# Rewriting a Minibinder, Side Chain by Side Chain, Against a DUF4440 Protein

The target is a DUF4440 domain-containing protein from Enterobacterales, and the binder is a 69-residue minibinder.

Target sequence: MNDDIAALLALEQRRQQALIRADVPALRALLAEDLTHIHSTGLVHTKAQFIQHIQTMGGFADISRAEPEVQVYGDIALLTGPTRNTVRLLDSGQEAVREGFSTLIARRTATGWEILLSQLTPFKQRRKA

Starting binder sequence: QSIRERLEEYFLEYLDYFILIARALFGDEGFSEDGGEDDFDFDKMTPEMEAELDREFLLSMKKNRKKQQ

Predicted complex (target, then binder):
Amino acid sequence: MNDDIAALLALEQRRQQALIRADVPALRALLAEDLTHIHSTGLVHTKAQFIQHIQTMGGFADISRAEPEVQVYGDIALLTGPTRNTVRLLDSGQEAVREGFSTLIARRTATGWEILLSQLTPFKQRRKA
Amino acid sequence: QSIRERLEEYFLEYLDYFILIARALFGDEGFSEDGGEDDFDFDKMTPEMEAELDREFLLSMKKNRKKQQ
């Protein structure tokens, strides 16, 4: 149990770095072949589609989050919690920040864990009615 | 695939980039006033705005990709 939590937290750290660096070999290693990625708009990607998406955008400028909550249920685990993801246009330096609740489902493998599902539910802004 | 359809796909997949680029080109034009934060009104776009947005989106993504390599 304790070893699983440490491995899952390490997996999340590797996921964040791979996304920031657009590290395709790392992404291929940590994502399940049957990945479901759900964008904040509800668009759903397979593993191949999501990797192409990261290659096109060039990775996140930043991912900032507290340590997620980890719940292990046999060969499935949930990693949940807020995240603050930043993208940047290189020409203008303008940034967009997406804050939301991240839900990850991990599946146990022979050598560790892999991400089976990822979804970001954006936080609703209260700037006006 | 029309330019309009392609832009709608960019919006779904690259929401944050779409918003940044659209605001840089047109300011608040095209966005809902006091509505939802991600509420872009495609019915407000002229053909000239569509062409400019499509071109600028491709250029921006190409530059992002080169920097990350």

Everything that follows comes from modeled structures, so each effect on binding is a computed prediction, not a measurement.

## Trial 1: Leu15→Phe + Gly30→Leu + Asp54→Glu

The first trial joined Leu15→Phe, Gly30→Leu and Asp54→Glu, and predicted binding was improved. All three mutations were carried forward into a new parent sequence.

Position 15 lies in the binder's second helix, where the old leucine rested against the target's Thr41. Phenylalanine kept that contact and also reached the target's Arg98. Positions 30, in a loop, and 54, in the third helix, had no steady contact with the target before or after. Elsewhere, binder Leu12 now touched target Leu43 and binder Ser60 hydrogen-bonded to target Asp91, while binder Asp38 and Lys63 lost their salt bridges to Arg98 and Asp91. The larger aromatic ring probably covers more of the target, but the three mutations arrived together, so none can be given the credit alone.

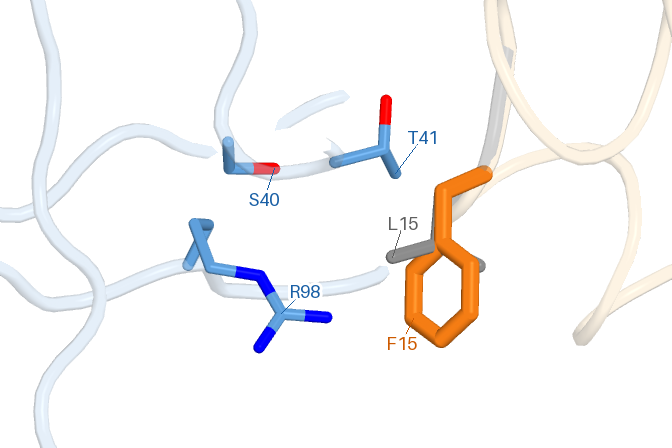
Leu15→Phe beside target residues Ser40, Thr41 and Arg98, with the old side chain in gray, the new one in orange and the target's residues in blue. The close-ups each come from a single predicted structure, whose polar contacts are dashed; some don't hold up in repeat predictions, and the text doesn't count them.

## Trial 2: Asp16→Leu

Next came a single mutation, Asp16→Leu, one position along the same helix. It was disfavored by the calculation, and the parent sequence stayed as it was.

Asp16 had lain against the target's Ala96 and Arg98 and formed a salt bridge with that arginine. Leucine still touched both and added Val87 and Val97, so it actually met more of the target's residues. What it could not offer was a negative charge. The likely reading is that greasy contact did not make up for leaving Arg98 without this partner. Binder Glu37 lost its own salt bridge to Arg98 in the same model, which may have added to the cost.

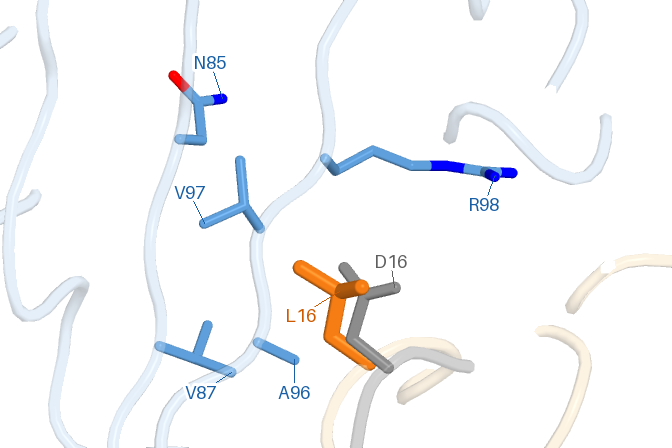
Asp16→Leu beside target residues Asn85, Val87, Ala96, Val97 and Arg98.

## Trial 3: Phe11→Trp + Leu12→Val + Glu56→Asp

This trial combined Phe11→Trp and Leu12→Val in the first helix with Glu56→Asp in the third. Predicted binding was greatly reduced, and none of the three was kept.

In the parent sequence, Phe11 only grazed the target's Thr41. Leu12 did more, with its backbone hydrogen-bonded to Thr41 and its side chain against Leu43. Glu56 sat near the target's Asp91, a neighbor of the same charge, and aspartate would have kept that charge. The model of the variant was too uncertain to read any new contacts from it, so the loss cannot be traced to one mutation.

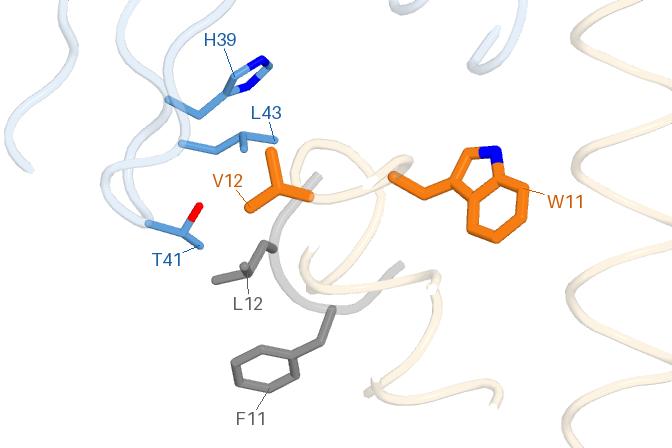
Leu12→Val and Phe11→Trp laid onto the earlier design's pose, near target residues His39, Thr41 and Leu43.

## Trial 4: Arg23→Glu + Asp28→Glu + Asn64→Gln

Here Arg23→Glu, Asp28→Glu and Asn64→Gln were made together, and predicted binding was essentially unchanged. With no gain to show, the parent sequence remained in place.

Positions 23, at the second helix, and 28, in the loop beyond, had made no steady contact with the target. As glutamates, both formed salt bridges with the target's Arg127, as opposite charges readily do. In the third helix, Asn64 had used its side chain to hydrogen-bond to the backbone of target Met57, Arg88 and Leu90. Glutamine, a slightly longer amide, kept all three bonds. So the group was tolerated, yet two new salt bridges brought no predicted benefit, and the contacts do not say why.

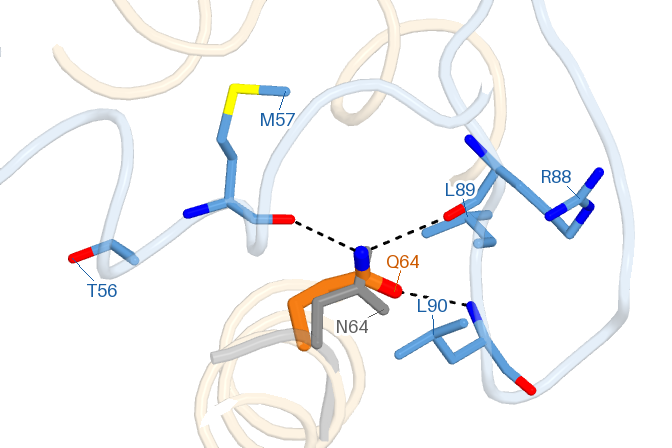
Asn64→Gln beside target residues Thr56, Met57, Arg88, Leu89 and Leu90.

## Trial 5: Asp34→Trp

Asp34→Trp, a lone mutation in the loop after the second helix, reduced predicted binding. The parent sequence was retained.

Asp34 had been a marginal neighbor of the target's Arg127 and Lys128, and tryptophan was no closer, touching Arg127 only lightly. An uncharged ring probably suits this positively charged corner less well than an acid does. There were losses at a distance too: binder Glu13 gave up its hydrogen bond to target His53, and binder Glu37 its salt bridge to Arg98.

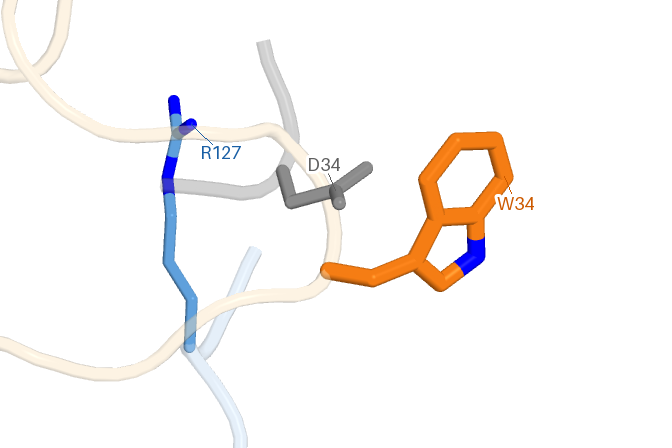
Asp34→Trp beside target residue Arg127.

## Trial 6: Glu13→Leu + Leu20→Lys + Glu56→Met

The next combination was Glu13→Leu, Leu20→Lys and Glu56→Met, one mutation in each helix. It was strongly disfavored by the calculation, and the parent sequence stood.

Glu13 had nestled against the target's Leu43, His45 and His53, with a hydrogen bond to His53. Leu20 had covered target Leu89, Gln94, Glu95 and Ala96. In the variant the binder sat differently on the target: Leu13 met His53, Met57 and Leu90, while Lys20 and Met56 had no steady contact at all. Trading an oily side chain for a charged one at position 20 plausibly cost contact with Leu89 and Ala96. Still, with three mutations and a shifted pose, the blame cannot be divided.

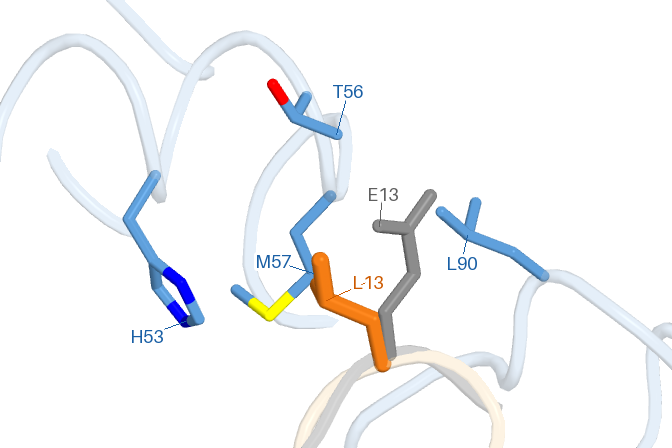
Glu13→Leu, with the old binder laid onto the new pose, near target residues His53, Thr56, Met57 and Leu90.

## Trial 7: Asp28→Glu + Lys63→Arg + Lys66→Phe

Asp28→Glu, Lys63→Arg and Lys66→Phe were then tested as a set. Predicted binding fell sharply, and the set was dropped.

Lys63, in the third helix, had lain beside the target's Asp91. Lys66, in the tail that follows, had touched target Ala22 and Gly58 and paired backbone to backbone with Gln55. Asp28 had no steady partner. Two of these mutations preserved charge, whereas Lys66→Phe replaced a positive side chain with an aromatic one, which makes it the most drastic change of the three. That is only a suspicion, since the model gave no dependable pose to examine.

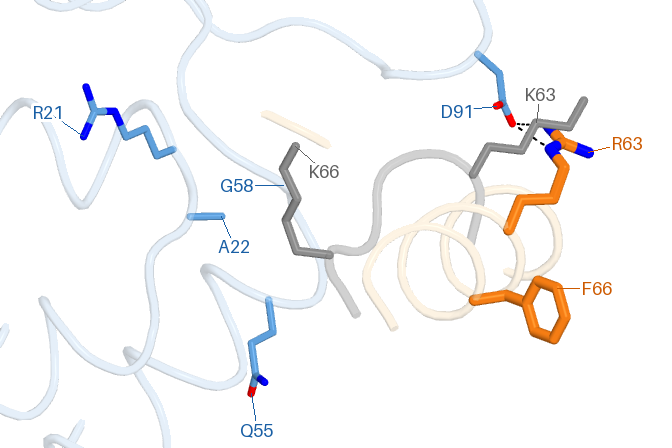
Lys63→Arg and Lys66→Phe near target residues Arg21, Ala22, Gln55, Gly58 and Asp91.

## Trial 8: Arg65→Trp

Trial 8 was Arg65→Trp alone, just past the third helix. Its predicted effect was a large loss of binding, and the arginine stayed.

Both the old and the new side chain lay against the target's Thr56, so the local contact looks much the same on paper. The visible damage was elsewhere: binder Glu13 lost its hydrogen bond to His53, and binder Ser60 lost its bond to Asp91. Perhaps the bulky, uncharged tryptophan was poorly accommodated here, though the contacts alone do not account for so large a drop.

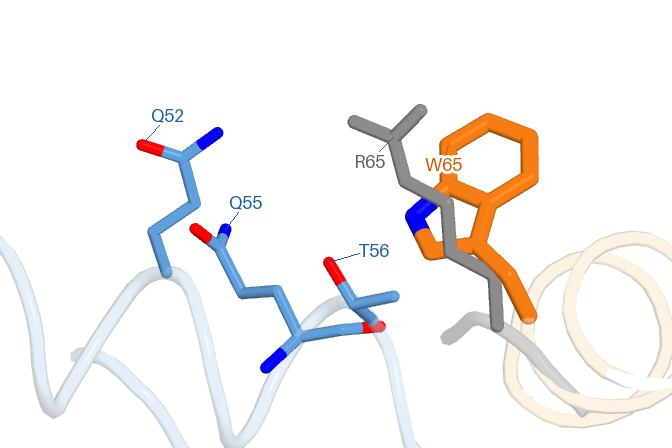
Arg65→Trp beside target residues Gln52, Gln55 and Thr56.

## Trial 9: Glu37→Arg + Lys63→Glu + Gln69→Lys

This trial brought together Glu37→Arg, Lys63→Glu and Gln69→Lys. The calculation disfavored it heavily, and the parent sequence was unchanged.

Glu37, in a loop, had formed a salt bridge with the target's Arg98, and Lys63 had sat by Asp91. Both charges were now reversed, placing like near like. Arg37 ended with no steady contact, and Glu63 leaned on target Leu90 instead. Gln69, at the very end of the chain, had no steady contact in either form. Repulsion is a reasonable explanation, but the trial cannot say which reversal mattered more.

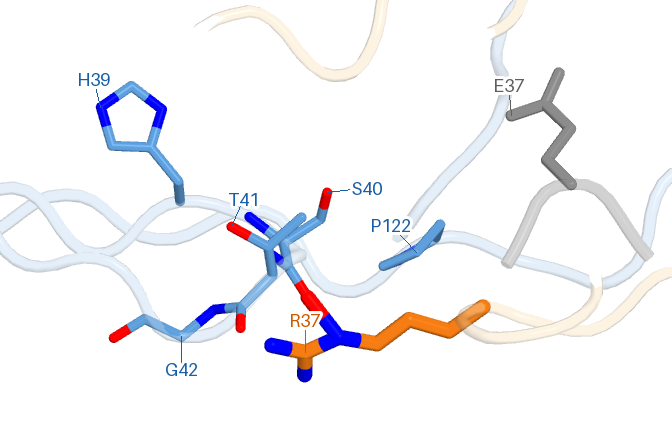
Glu37→Arg, with the old binder laid onto the new pose, near target residues His39, Ser40, Thr41, Gly42 and Pro122.

## Trial 10: Leu12→Ile

Leu12→Ile, in the first helix, was a subtle mutation on its own. Predicted binding was reduced, and leucine was kept.

Isoleucine has the same size and the same oily character, and it retained both the backbone hydrogen bond to target Thr41 and the contact with Leu43. The one contact lost was the salt bridge between binder Glu37 and target Arg98. The local contacts therefore do not explain the result.

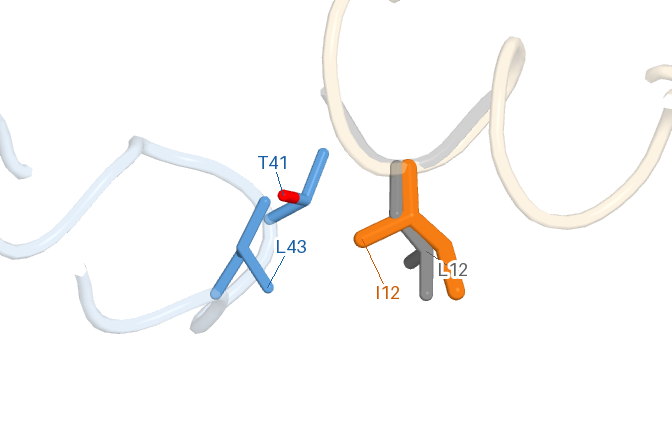
Leu12→Ile beside target residues Thr41 and Leu43.

## Trial 11: Glu13→Gln

Glu13→Gln, the next position along, changed little in size but removed a charge. Predicted binding dropped by a large margin, and glutamate remained.

Glutamine still lay against the target's Leu43 and His45, but its side chain no longer rested on His53; only the binder's backbone hydrogen-bonded there. Binder Asn64 also lost its bond to the backbone of Met57 and its contact with Leu90. Because the shapes are so similar, the missing negative charge near two histidines is the likeliest cause.

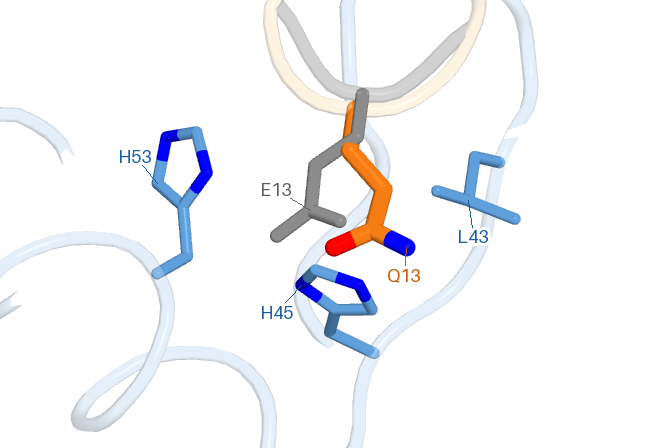
Glu13→Gln beside target residues Leu43, His45 and His53.

## Trial 12: Asn64→Tyr

Asn64→Tyr put a large aromatic side chain where a small amide had been. It was disfavored by the calculation and was not carried forward.

Tyrosine kept the hydrogen bonds to the backbone of target Arg88 and Leu90 but lost the one to Met57, touching that residue's surface instead. Binder Lys63 gained a salt bridge to Asp91, while Ser60 lost its hydrogen bond to the same residue. The extra bulk probably fits less well among these backbone partners, in keeping with the glutamine that was tolerated earlier as part of a group.

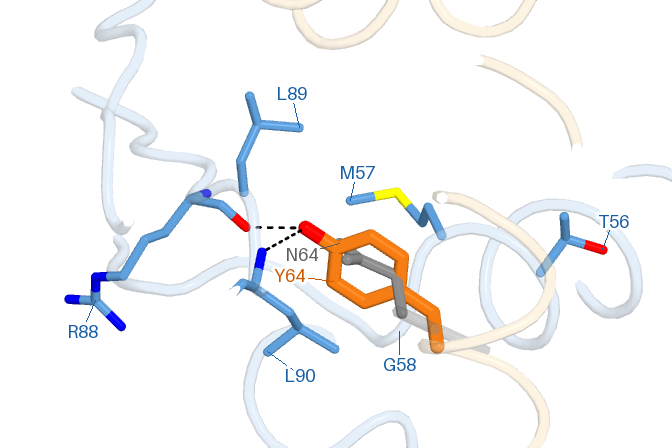
Asn64→Tyr beside target residues Thr56, Met57, Gly58, Arg88, Leu89 and Leu90.

## Trial 13: Glu37→Thr

Glu37→Thr replaced a charged loop residue with a small, neutral one. Predicted binding was improved, and threonine entered the parent sequence.

Glu37 had held a salt bridge to the target's Arg98, and Thr37 made no steady contact with anything on the target. The gain therefore came despite a lost contact, and the contacts do not explain it. At the least, that salt bridge seems not to have been needed.

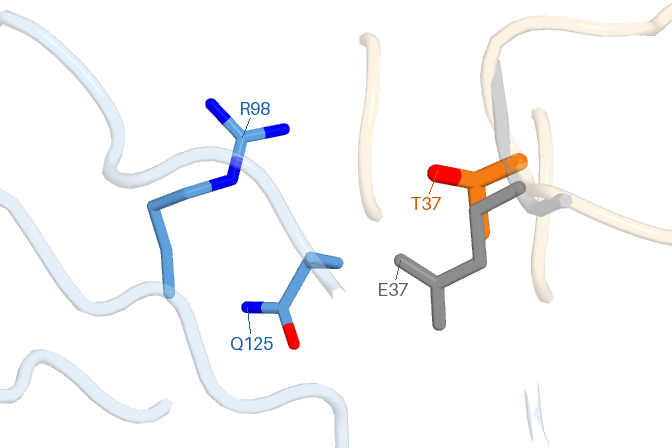
Glu37→Thr beside target residues Arg98 and Gln125.

## Trial 14: Leu12→Ile

Leu12→Ile returned, this time in the new parent sequence. The predicted loss was large, and leucine stayed once more.

As before, isoleucine held on to both Thr41 and Leu43 on the target. This time binder Phe15 lost its contact with Arg98, and binder Lys66 its backbone pairing with Gln55. Why so mild a mutation should disturb them is not clear from the model, but the direction agreed with the earlier test.

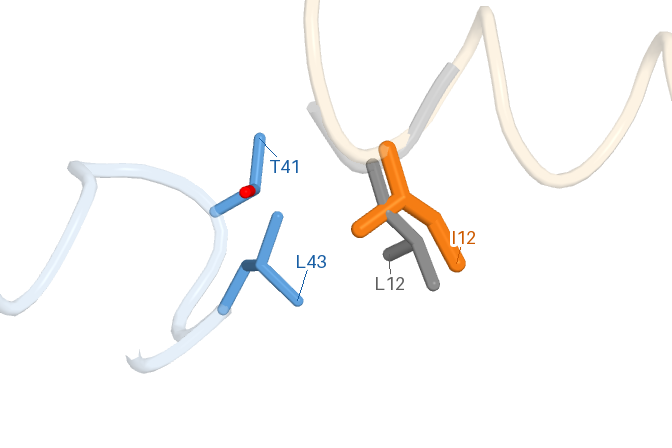
Leu12→Ile, in the updated parent sequence, beside target residues Thr41 and Leu43.

## Trial 15: Glu13→Ser + Leu20→Phe + Asn64→Gln

Glu13→Ser, Leu20→Phe and Asn64→Gln were combined next. Predicted binding was greatly reduced, and the parent sequence held.

The affected contacts were those of Glu13 with Leu43, His45 and His53, of Leu20 with Leu89, Gln94, Glu95 and Ala96, and of Asn64 with the backbone of Met57, Arg88 and Leu90. No trustworthy pose emerged for the variant. Serine, like glutamine before it, lacks glutamate's charge, so position 13 is a fair suspect, but Leu20→Phe was never tested apart.

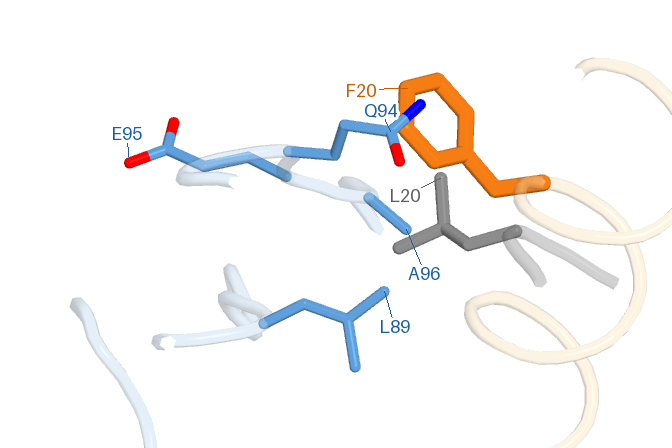
Leu20→Phe laid onto the earlier design's pose, near target residues Leu89, Gln94, Glu95 and Ala96.

## Trial 16: Tyr17→Asp + Leu20→Met + Asp34→Glu

Tyr17→Asp, Leu20→Met and Asp34→Glu formed another triple. It was strongly disfavored by the calculation, and all three were set aside.

Tyr17, in the second helix, had hydrogen-bonded through its side chain to the backbone of target Met57 and lain against Met57, Val87 and Leu89. Asp34 had by now a salt bridge to Arg127, and glutamate would have kept the charge. Swapping an aromatic ring for a small acid amid oily neighbors looks the most disruptive change, but again the variant's pose was too uncertain to confirm it.

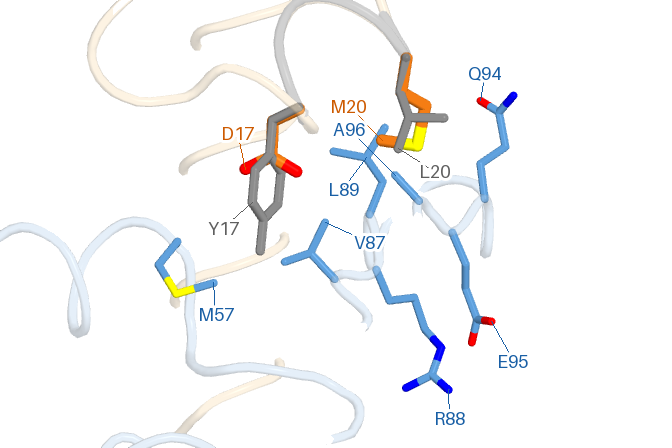
Leu20→Met and Tyr17→Asp laid onto the earlier design's pose, near target residues Met57, Val87, Arg88, Leu89, Gln94, Glu95 and Ala96.

## The final design

The best design overall was the parent sequence left standing after the last trial. It carries Leu15→Phe, Gly30→Leu, Glu37→Thr and Asp54→Glu, and its predicted binding was far better than the starting design's.

Final binder sequence: QSIRERLEEYFLEYFDYFILIARALFGDELFSEDGGTDDFDFDKMTPEMEAELEREFLLSMKKNRKKQQ

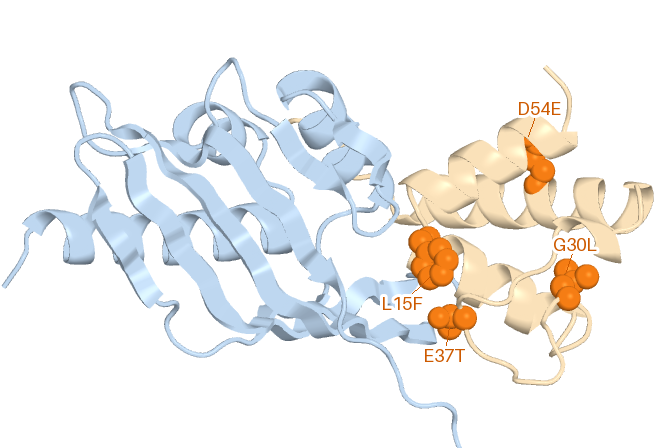
The whole final complex, with the target in pale blue, the binder in pale orange and the side chains that differ from the start shown as orange spheres.

## What this target wants from a binder

The predictions favor a negative charge at two places. Glu13 faces the target's His45 and His53, and every replacement there fared much worse, including glutamine on its own. Asp16 faces Arg98, where leucine was no substitute. An acid at position 34, near Arg127, also looks preferable to tryptophan.

Between these charges, the predictions favor oily and aromatic side chains. Leu12 sits by Thr41 and Leu43, and even isoleucine lost ground there twice. Phe15 reaches Thr41 and Arg98, though its benefit was never separated from its two companions. Tyr17 and Leu20 cover the strand around Leu89. Every trial that altered them did badly, but always with other mutations present, so their importance is likely and not isolated.

At the far end, position 64 favors a compact amide that can bond to the backbone of Met57, Arg88 and Leu90; tyrosine was worse. Arg65, beside Thr56, is preferred over tryptophan. Lysines at 63 and 66 fit the model, but the evidence for them comes only from combinations.

What to avoid, then, is removing the acids at 13 and 16, forcing large rings into positions 34, 64 and 65, and, more tentatively, reversing charges beside Arg98 and Asp91. Nor should contacts simply be counted: new salt bridges to Arg127 came with no predicted gain, and losing the one at position 37 came with an improvement.